Interviewer: The target is a response regulator from Dyadobacter alkalitolerans, possibly a single domain of it: MFIKTLLKMHILIAEDDQDDQEIIKLALDRLDVNISLKMVENGQQALDYLSLLADDQLPCMAILDMNMPVMNGLQTLELMNAQQRCKQIPKVIFSTSDSADYKAKSLDHGAVDYVVKPLSLKEFVVCLDKMIDYCRGK

The starting binder is a nanobody: QVQLQESGGGLVQAGGSLRLSCAVSGITFSSSSMYWYRQAPGKQRELVAIITDDGNTQYADSAKGRFTISRDNTKNTVYLQMDNLKPEDTAVYYCNAYLSDSSYWGQGTQVTVSS

In silico complex, binder last:
């Protein structure tokens, strides 16, 4: 039987709002999952971070806020999909807007999901639990 | 009124070079992030290169090593130097400015690379 060493998994999160960063951290603590976080504040920082990683160190998924300074979520999605090493990373757009147009653009440009940010910690826990299924191989 | 005007497109032989320019007015250019996109016939528009307001750059894999994005804030102009052009680079190239959560587009300039 082949036994693989358990690799450390992590999620890349691009979120410029400090309150949302804190809510996301609290929600993942409540889920008690063995997945670490890398938090960045915009799409440029996300791409800079990814450029420092070897291919086997890439995050198991990325969660991208739609509205960020410098490089927004859609622009970040587009650039990641234009780079072969990042194309296979599942990317979820996480937005305060339920705009059908933003959802359609995000999915058309290769996001695996578009999720509207909920208002409460309880709802964030449920929402994040579903999103991290992409790290669980789903 | 915000205006982005691309120029420098044209017909070029494979292996050749072109320099695209995009002149920008109506926004604070020095605070904007600037982007080049392209769209080939029958394909989705794709991001080619980015230069931030502080000069950091990122490239699509198709552009790395051949294309160079740059900016001149004294002329409110972003450039795309395209070297070693290939027929696959044939597309309409679009300039885009991002500032204060708003995105602004130019009309595009045609680049055609013949074999």
């Amino acid at each position: 039987m082949f036994i693989k060493t358990l690799l450390k998994m992590h999620i890349l999160i691009a979120e410029d709002d400090q309150d949302d960063q804190e809510i996301i951290k609290l929600a993942l603590d409540r889920l008690d999952v063995n997945i670490s976080l890398k938090m960045v504040e915009n799409g440029q920082q996300a791409l800079d971070y990814l450029s420092l990683l070897a291919d086997d160190q890439l995050p198991c998924m990325a969660i991208l806020d739609m509205n960020m300074p410098v490089m927004n979520g859609l622009q970040t999605l587009e650039l990641m999909n234009a780079q072969q090493r990042c194309k296979q990373i599942p990317k979820v757009i996480f937005s305060t807007s339920d705009s059908a147009d933003y959802k359609a653009k995000s999915l058309d440009h290769g996001a695996v999901d578009y999720v509207v940010k909920p208002l409460s910690l309880k709802e964030f826990v449920v929402c994040l639990d579903k999103m991290i299924d992409y790290c669980r191989g789903k | 009124q915000v205006q982005l005007q691309e120029s420098g497109g044209g017909l070029v032989q494979a292996g050749g070079s072109l320099r695209l320019s995009c002149a920008v007015s109506g926004i604070t250019f020095s605070s904007s992030s600037m982007y080049w996109y392209r769209q080939a016939p029958g394909k989705q528009r794709e991001l080619v290169a980015i230069i931030t307001d502080d000069g950091n750059t990122q490239y699509a894999d198709s552009a790395k090593g051949r294309f160079t994005i740059s900016r001149d804030n004294t002329k409110n102009t972003v450039y795309l130097q395209m070297d070693n052009l290939k027929p696959e680079d044939t597309a309409v190239y679009y300039c885009n400015a991002y500032l204060s959560d708003s995105s602004y587009w130019g009309q595009g300039t045609q680049v055609t690379v013949s074999s």

How does it sit?

Designer: All structures and binding effects here are computed, not measured. Numbering is sequential along each chain, with no antibody scheme.

The binder's Ser33 and Tyr35 in CDR1 and Tyr98 in CDR3 hydrogen-bond to the backbone of a target loop, at Val70 and Met68. In CDR2, Ile50 rests on target Met71, Thr52 on target Gln44 and Val70, and Gln58 on target Leu47 and Leu79. The framework also takes part: binder Tyr37 and Leu47 lie against the target helix bearing Glu78.

Interviewer: What happens with Tyr35Leu + Ser103Asp?

Designer: The pair is predicted to strengthen binding greatly and becomes the current lead. Leu35 gives up the tyrosine's hydrogen bonds to target Val70 and Gln75 but still lies against Gln75, which binder Leu47 now reaches and binder Tyr98 leaves. CDR3 position 103 has no lasting contact either way. A smaller side chain at 35 may let the surfaces settle together, though neither replacement is tested alone.

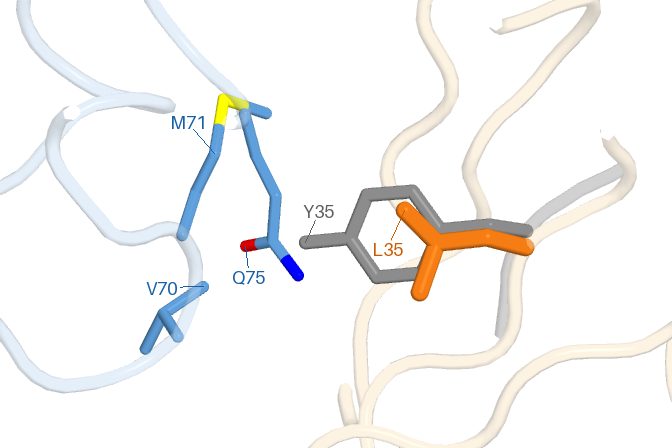
Tyr35Leu, with the old side chain gray, the new one orange, and target Val70, Met71 and Gln75 blue. Here and below, any dashes link polar atoms that lie close in one sampled model; the text counts only contacts that most of the models share.

Interviewer: And Ile50Val + Thr52Leu, in CDR2?

Designer: That is computed to be highly unfavorable. Both positions keep their target partners, and only binder Asn56 loses its touch on target Gln44, so the contacts explain little.

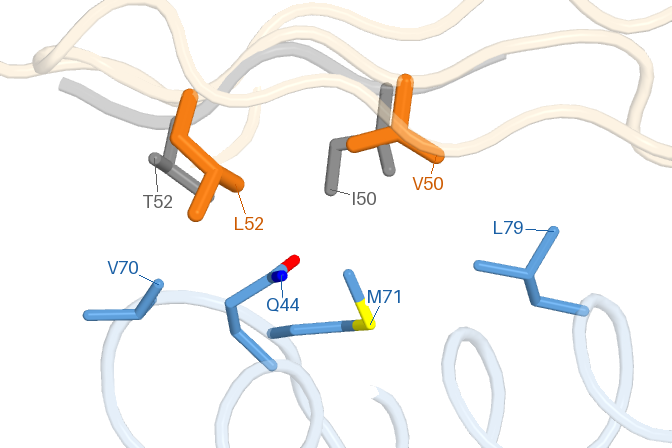
Ile50Val + Thr52Leu beside target Gln44, Val70, Met71 and Leu79.

Interviewer: How about Asp53Ile + Asp101Glu?

Designer: It outperforms the current lead in silico, and both replacements are kept. CDR2 position 53 has no stable target contact before or after. In CDR3, the longer Glu101 settles against target Asn67, which aspartate only grazed. Binder Gln58 also gains a hydrogen bond to target Gln83, and binder Tyr98 returns to target Gln75. The extra reach may help, but the credit belongs to the pair.

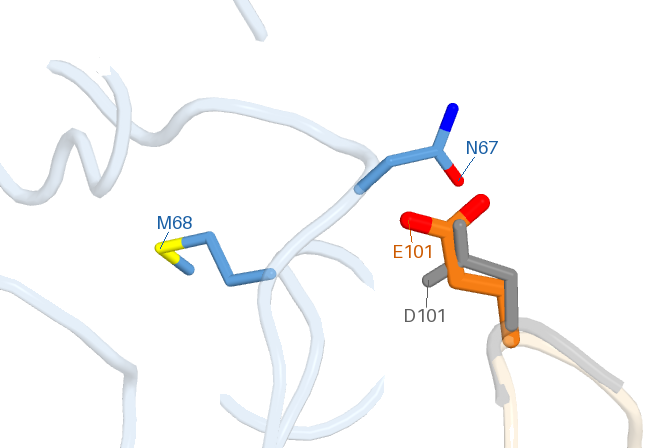
Asp101Glu near target Asn67 and Met68.

Interviewer: What does Leu35Pro + Gln58Glu + Tyr98Phe do?

Designer: It is predicted to be very damaging. Pro35 hardly reaches target Gln75, and Phe98 lacks the hydroxyl that bonded to the backbone of target Met68. Glu58 bonds to target Gln44 but puts a negative charge beside target Asp48, a former hydrogen-bond partner. Any of these could hurt, and a new salt bridge from binder Asp103 to target Lys105 does not compensate.

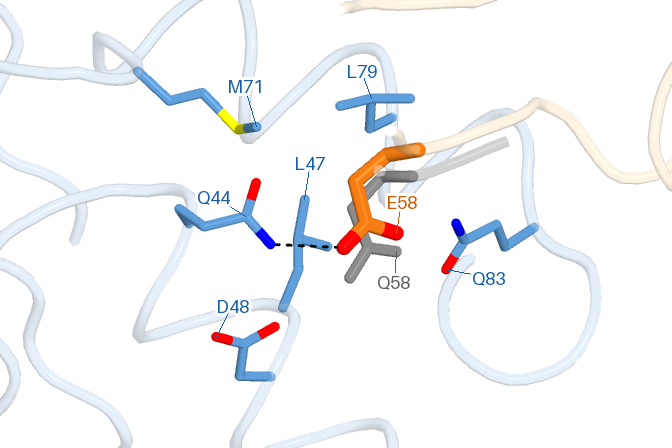
Gln58Glu among target Gln44, Leu47, Asp48 and Leu79.

Interviewer: And Tyr59Phe + Tyr98Phe?

Designer: Removing these hydroxyls is predicted to weaken binding sharply. CDR2 position 59 bonds to target Gln83 through its backbone, and phenylalanine preserves that. Phe98 stays on target Val70 and Asn72 but loses the Met68 bond and the Gln75 contact, making it the likelier cause.

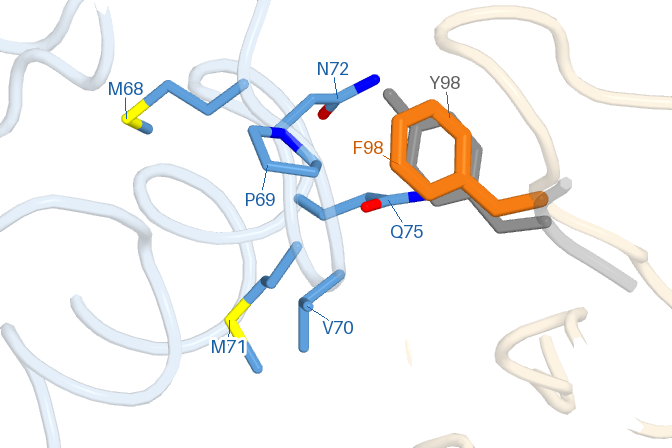
Tyr98Phe against target Met68, Val70, Asn72 and Gln75.

Interviewer: What of Thr52Ile + Glu101Arg?

Designer: The pair badly underperforms in silico, and no reliable bound arrangement emerges. Isoleucine adds bulk and removes a hydroxyl beside target Gln44 and Val70, while arginine reverses the charge near target Asn67. Which matters more is unclear.

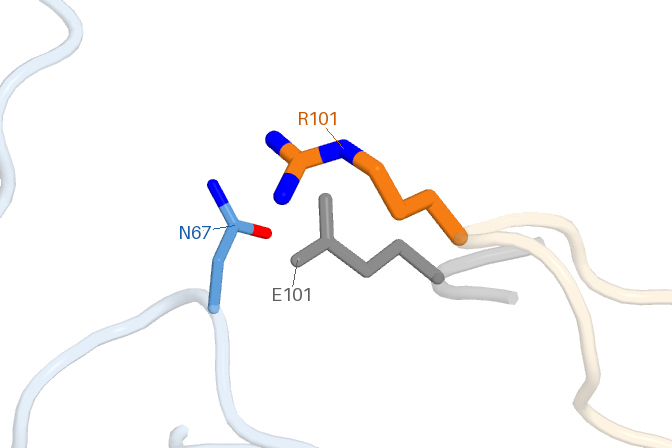
Glu101Arg near target Asn67, laid onto the earlier design's pose.

Interviewer: How does Gln58Tyr + Tyr59Gln + Asn96Gln fare?

Designer: This trial is predicted to boost binding, and its design becomes the current lead. Tyr58 hydrogen-bonds to target Gln44 and Asp48 and spreads over target Leu47, Met71 and Leu79, giving up glutamine's bond to Gln83. A ring with a polar tip plausibly suits this hydrophobic patch with its polar rim.

Gln59 keeps the backbone bond to target Gln83. In CDR3, the longer Gln96 hydrogen-bonds to target Gln75, which asparagine only brushed. Binder Asp54 also gains a bond to target Gln44, though binder Leu47 and Asn56 lose some contact. The replacements' shares cannot be separated.

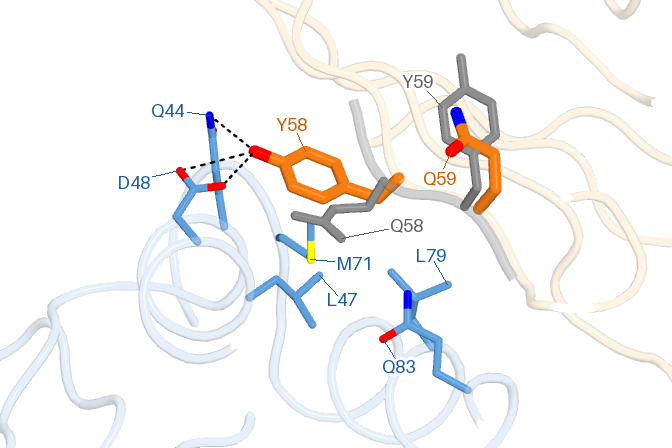
Gln58Tyr + Tyr59Gln with target Gln44, Leu47, Asp48, Met71, Leu79 and Gln83.

Interviewer: What about Asn56Asp + Tyr98Asn + Glu101Pro?

Designer: The set is computed to be strongly unfavorable, leaving the binder's placement uncertain. Asn98 is probably too short to replace a ring covering target Val70, Met71, Asn72 and Gln75. Proline may also distort CDR3, and Asp56 adds charge near target Gln44.

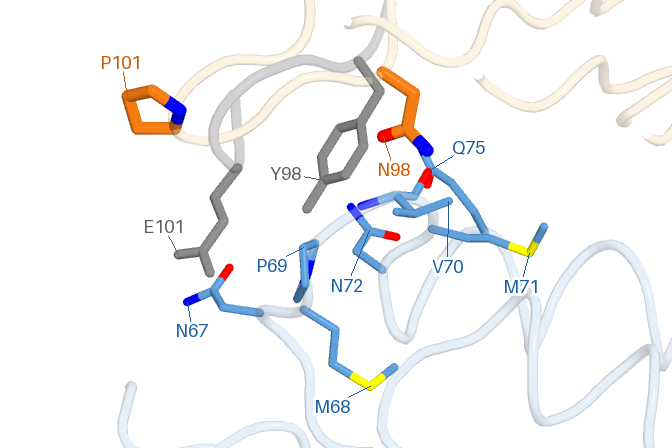
Tyr98Asn + Glu101Pro laid onto the earlier design's pose, along target Asn67 to Asn72.

Interviewer: And Leu35Met + Ile50Ala?

Designer: Together they are predicted to diminish binding. Met35 still meets target Gln75, but Ala50 scarcely reaches target Met71. Binder Tyr58 loses its contact with that methionine and its bond to target Gln44, and binder Glu101 leaves target Asn67. Isoleucine's bulk may support the packing around it.

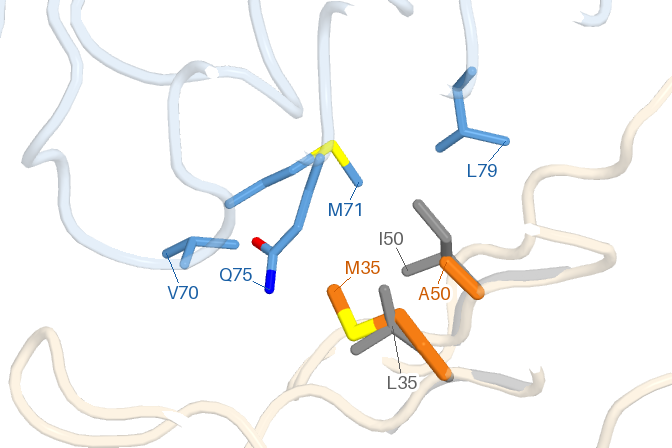
Leu35Met + Ile50Ala beside target Met71, Gln75 and Leu79.

Interviewer: What comes of Leu35Lys + Tyr58Val?

Designer: It is predicted to be severely damaging, with no trustworthy model of the complex. Lysine would bring a charge where leucine lay on target Gln75, and valine offers neither tyrosine's reach nor its bonds to target Gln44 and Asp48.

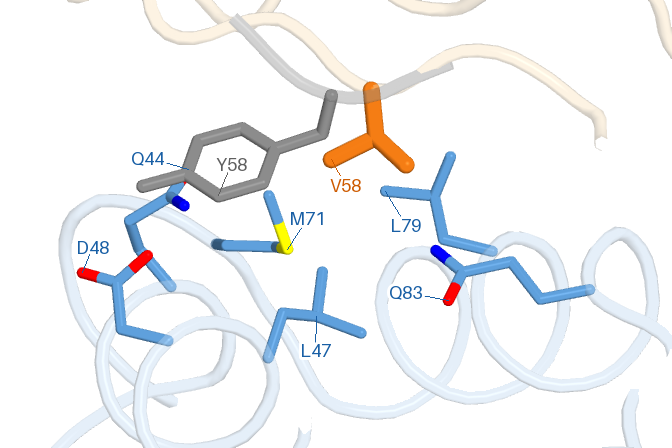
Tyr58Val with target Gln44, Leu47, Asp48 and Leu79.

Interviewer: And Leu35Val + Thr52Gln?

Designer: This variant underperforms by a wide margin in silico and cannot be placed with confidence. Valine may fall short of target Gln75, while glutamine may crowd target Gln44 and Val70.

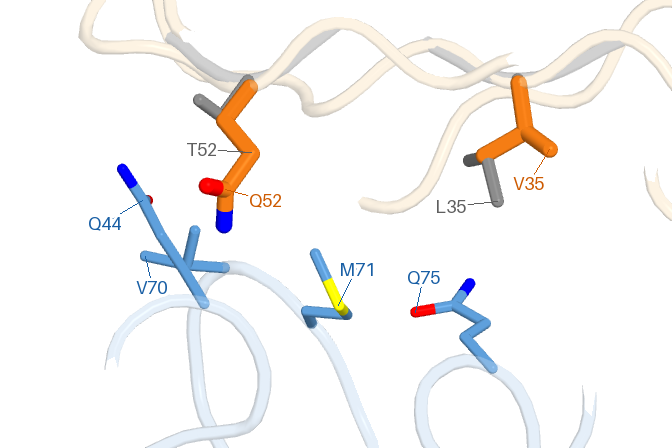
Leu35Val + Thr52Gln laid onto the earlier design's pose, near target Gln44, Val70 and Gln75.

Interviewer: How about Leu35Tyr + Gln96Asn + Asp103Leu?

Designer: That is computed to be very unfavorable. The restored Tyr35 hydrogen-bonds to target Gln75, but Asn96 loses its own bond there, and Leu103 only skims target Asn72 and Gln75. This fits a preference for leucine at 35 with the bond supplied from 96, although losing Asp103 could matter too.

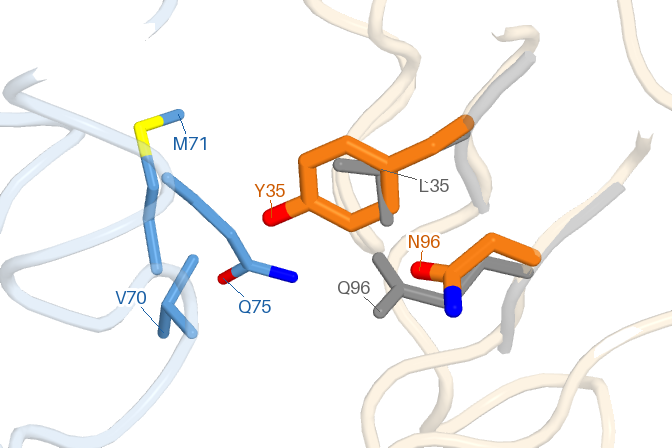
Leu35Tyr + Gln96Asn beside target Val70, Met71 and Gln75.

Interviewer: What does Tyr98Arg + Glu101Tyr give?

Designer: It is predicted to weaken binding greatly, and the binder's position becomes uncertain. Tyr101 would remove a like charge near target Asp16, but flexible, charged Arg98 probably substitutes poorly for a ring lying on the target loop.

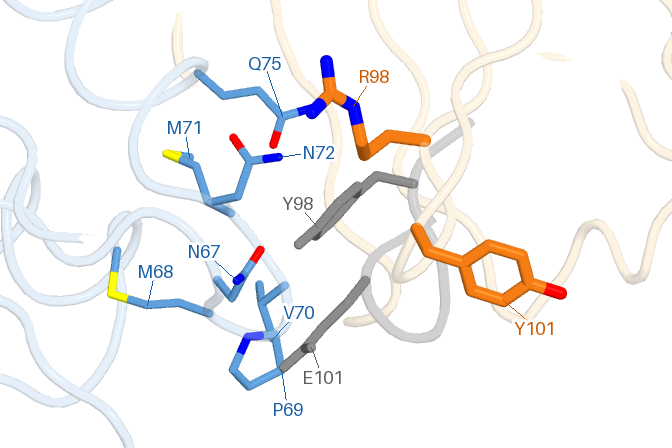
Tyr98Arg + Glu101Tyr along target Asn67 to Asn72 and Gln75.

Interviewer: And Ser33Tyr + Glu101Leu?

Designer: These are predicted to be highly damaging, with no dependable binding geometry. Small Ser33 bonds to the backbone of target Val70, where a ring may not fit. Leu101 also puts a nonpolar group by target Asn67.

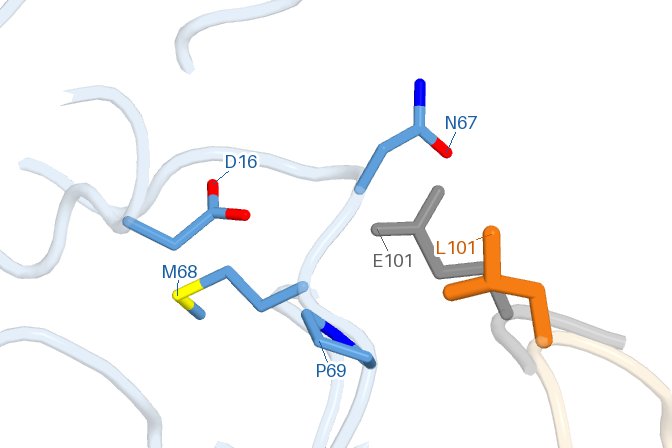
Glu101Leu near target Asp16, Asn67 and Met68.

Interviewer: What happens with Asp54Glu + Tyr98Ile?

Designer: The pair is predicted to diminish binding steeply, and no clear complex results. Lengthening Asp54 may upset its bond to target Gln44, and isoleucine's side chain cannot hydrogen-bond to target Met68.

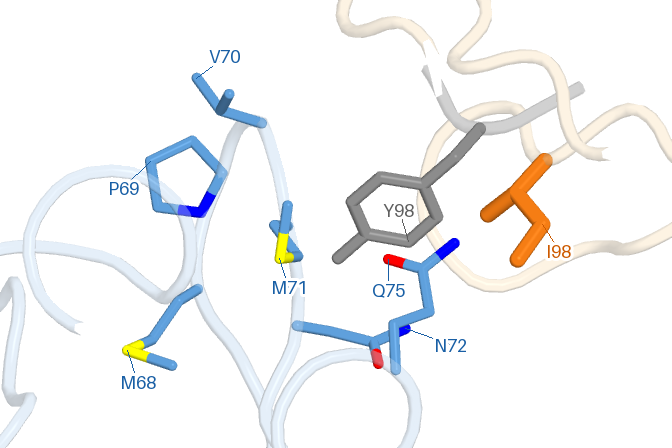
Tyr98Ile beside target Met68, Val70 and Asn72.

Interviewer: How does Leu35Lys + Tyr58Phe fare?

Designer: It is computed to be markedly unfavorable, and the bound orientation is in doubt. Phe58 keeps the ring but has no hydroxyl to offer target Gln44 and Asp48. Lys35 again brings a charge beside target Gln75, so the trial cannot show what the hydroxyl alone is worth.

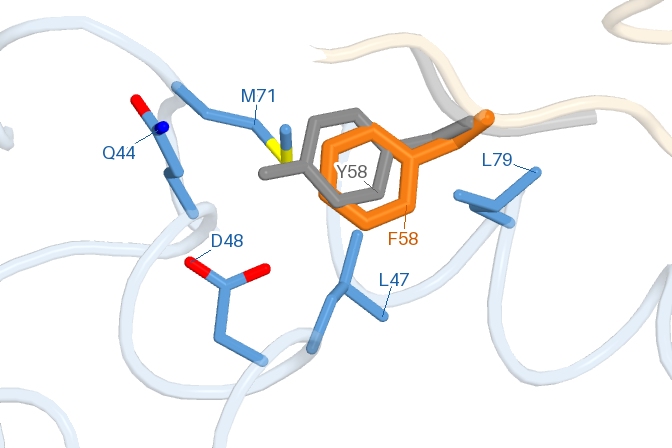
Tyr58Phe laid onto the earlier design's pose, among target Gln44, Leu47, Asp48, Met71 and Leu79.

Interviewer: And Thr52Ile + Asp54Glu + Tyr98Ile?

Designer: It heavily underperforms the current lead in silico, again without a settled placement. Adding Ile52 beside target Gln44 and Val70 does not rescue the other replacements, and the hydroxyl at 98 is still missing.

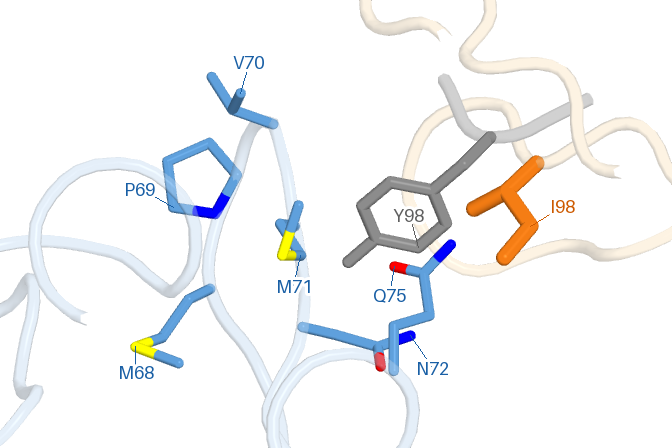
Tyr98Ile along target Met68 to Asn72 and Gln75.

Interviewer: Which design is best overall?

Designer: The current lead, carrying Tyr35Leu + Asp53Ile + Gln58Tyr + Tyr59Gln + Asn96Gln + Asp101Glu + Ser103Asp. It far outperforms the starting design in silico, and its interface is predicted with confidence. Its sequence is: QVQLQESGGGLVQAGGSLRLSCAVSGITFSSSSMLWYRQAPGKQRELVAIITIDGNTYQADSAKGRFTISRDNTKNTVYLQMDNLKPEDTAVYYCQAYLSESDYWGQGTQVTVSS

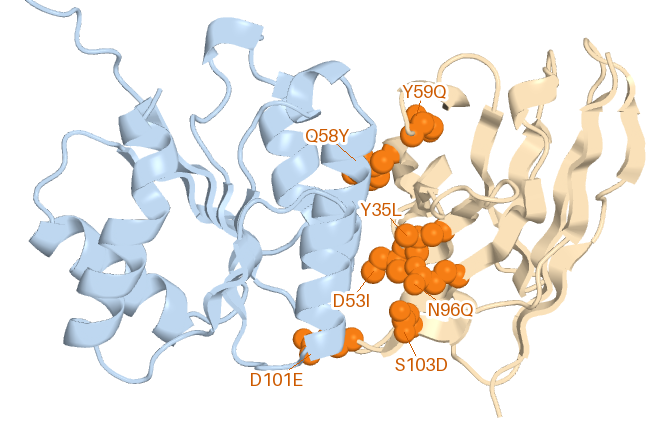
The whole final complex, with the target pale blue, the binder pale orange, and side chains that differ from the start as orange spheres.

Interviewer: What does this target want from a binder?

Designer: The predictions favor tyrosines at binder positions 58 and 98, each pairing a broad ring with hydrogen bonding. Tyr58 covers target Leu47, Met71 and Leu79 while bonding to target Gln44 and Asp48. Tyr98 lies along the target loop and bonds to the backbone of its Met68.

Around them, the favored binder has a small serine at 33, leucine at 35, a full-sized isoleucine at 50 and a compact threonine at 52. Polar side chains with enough reach complete the site: Asp54 to target Gln44, Gln96 to target Gln75 and Glu101 to target Asn67. The binder's framework Tyr37, Gln44, Leu47 and Asp61 also make contact, but no trial varies them.

The predictions disfavor replacing Tyr98, even with phenylalanine, enlarging 33 or 52, shrinking 50, putting proline or lysine at 35, and placing an acid at 58 beside target Asp48. Every trial combines replacements, so each preference at a single position remains an inference.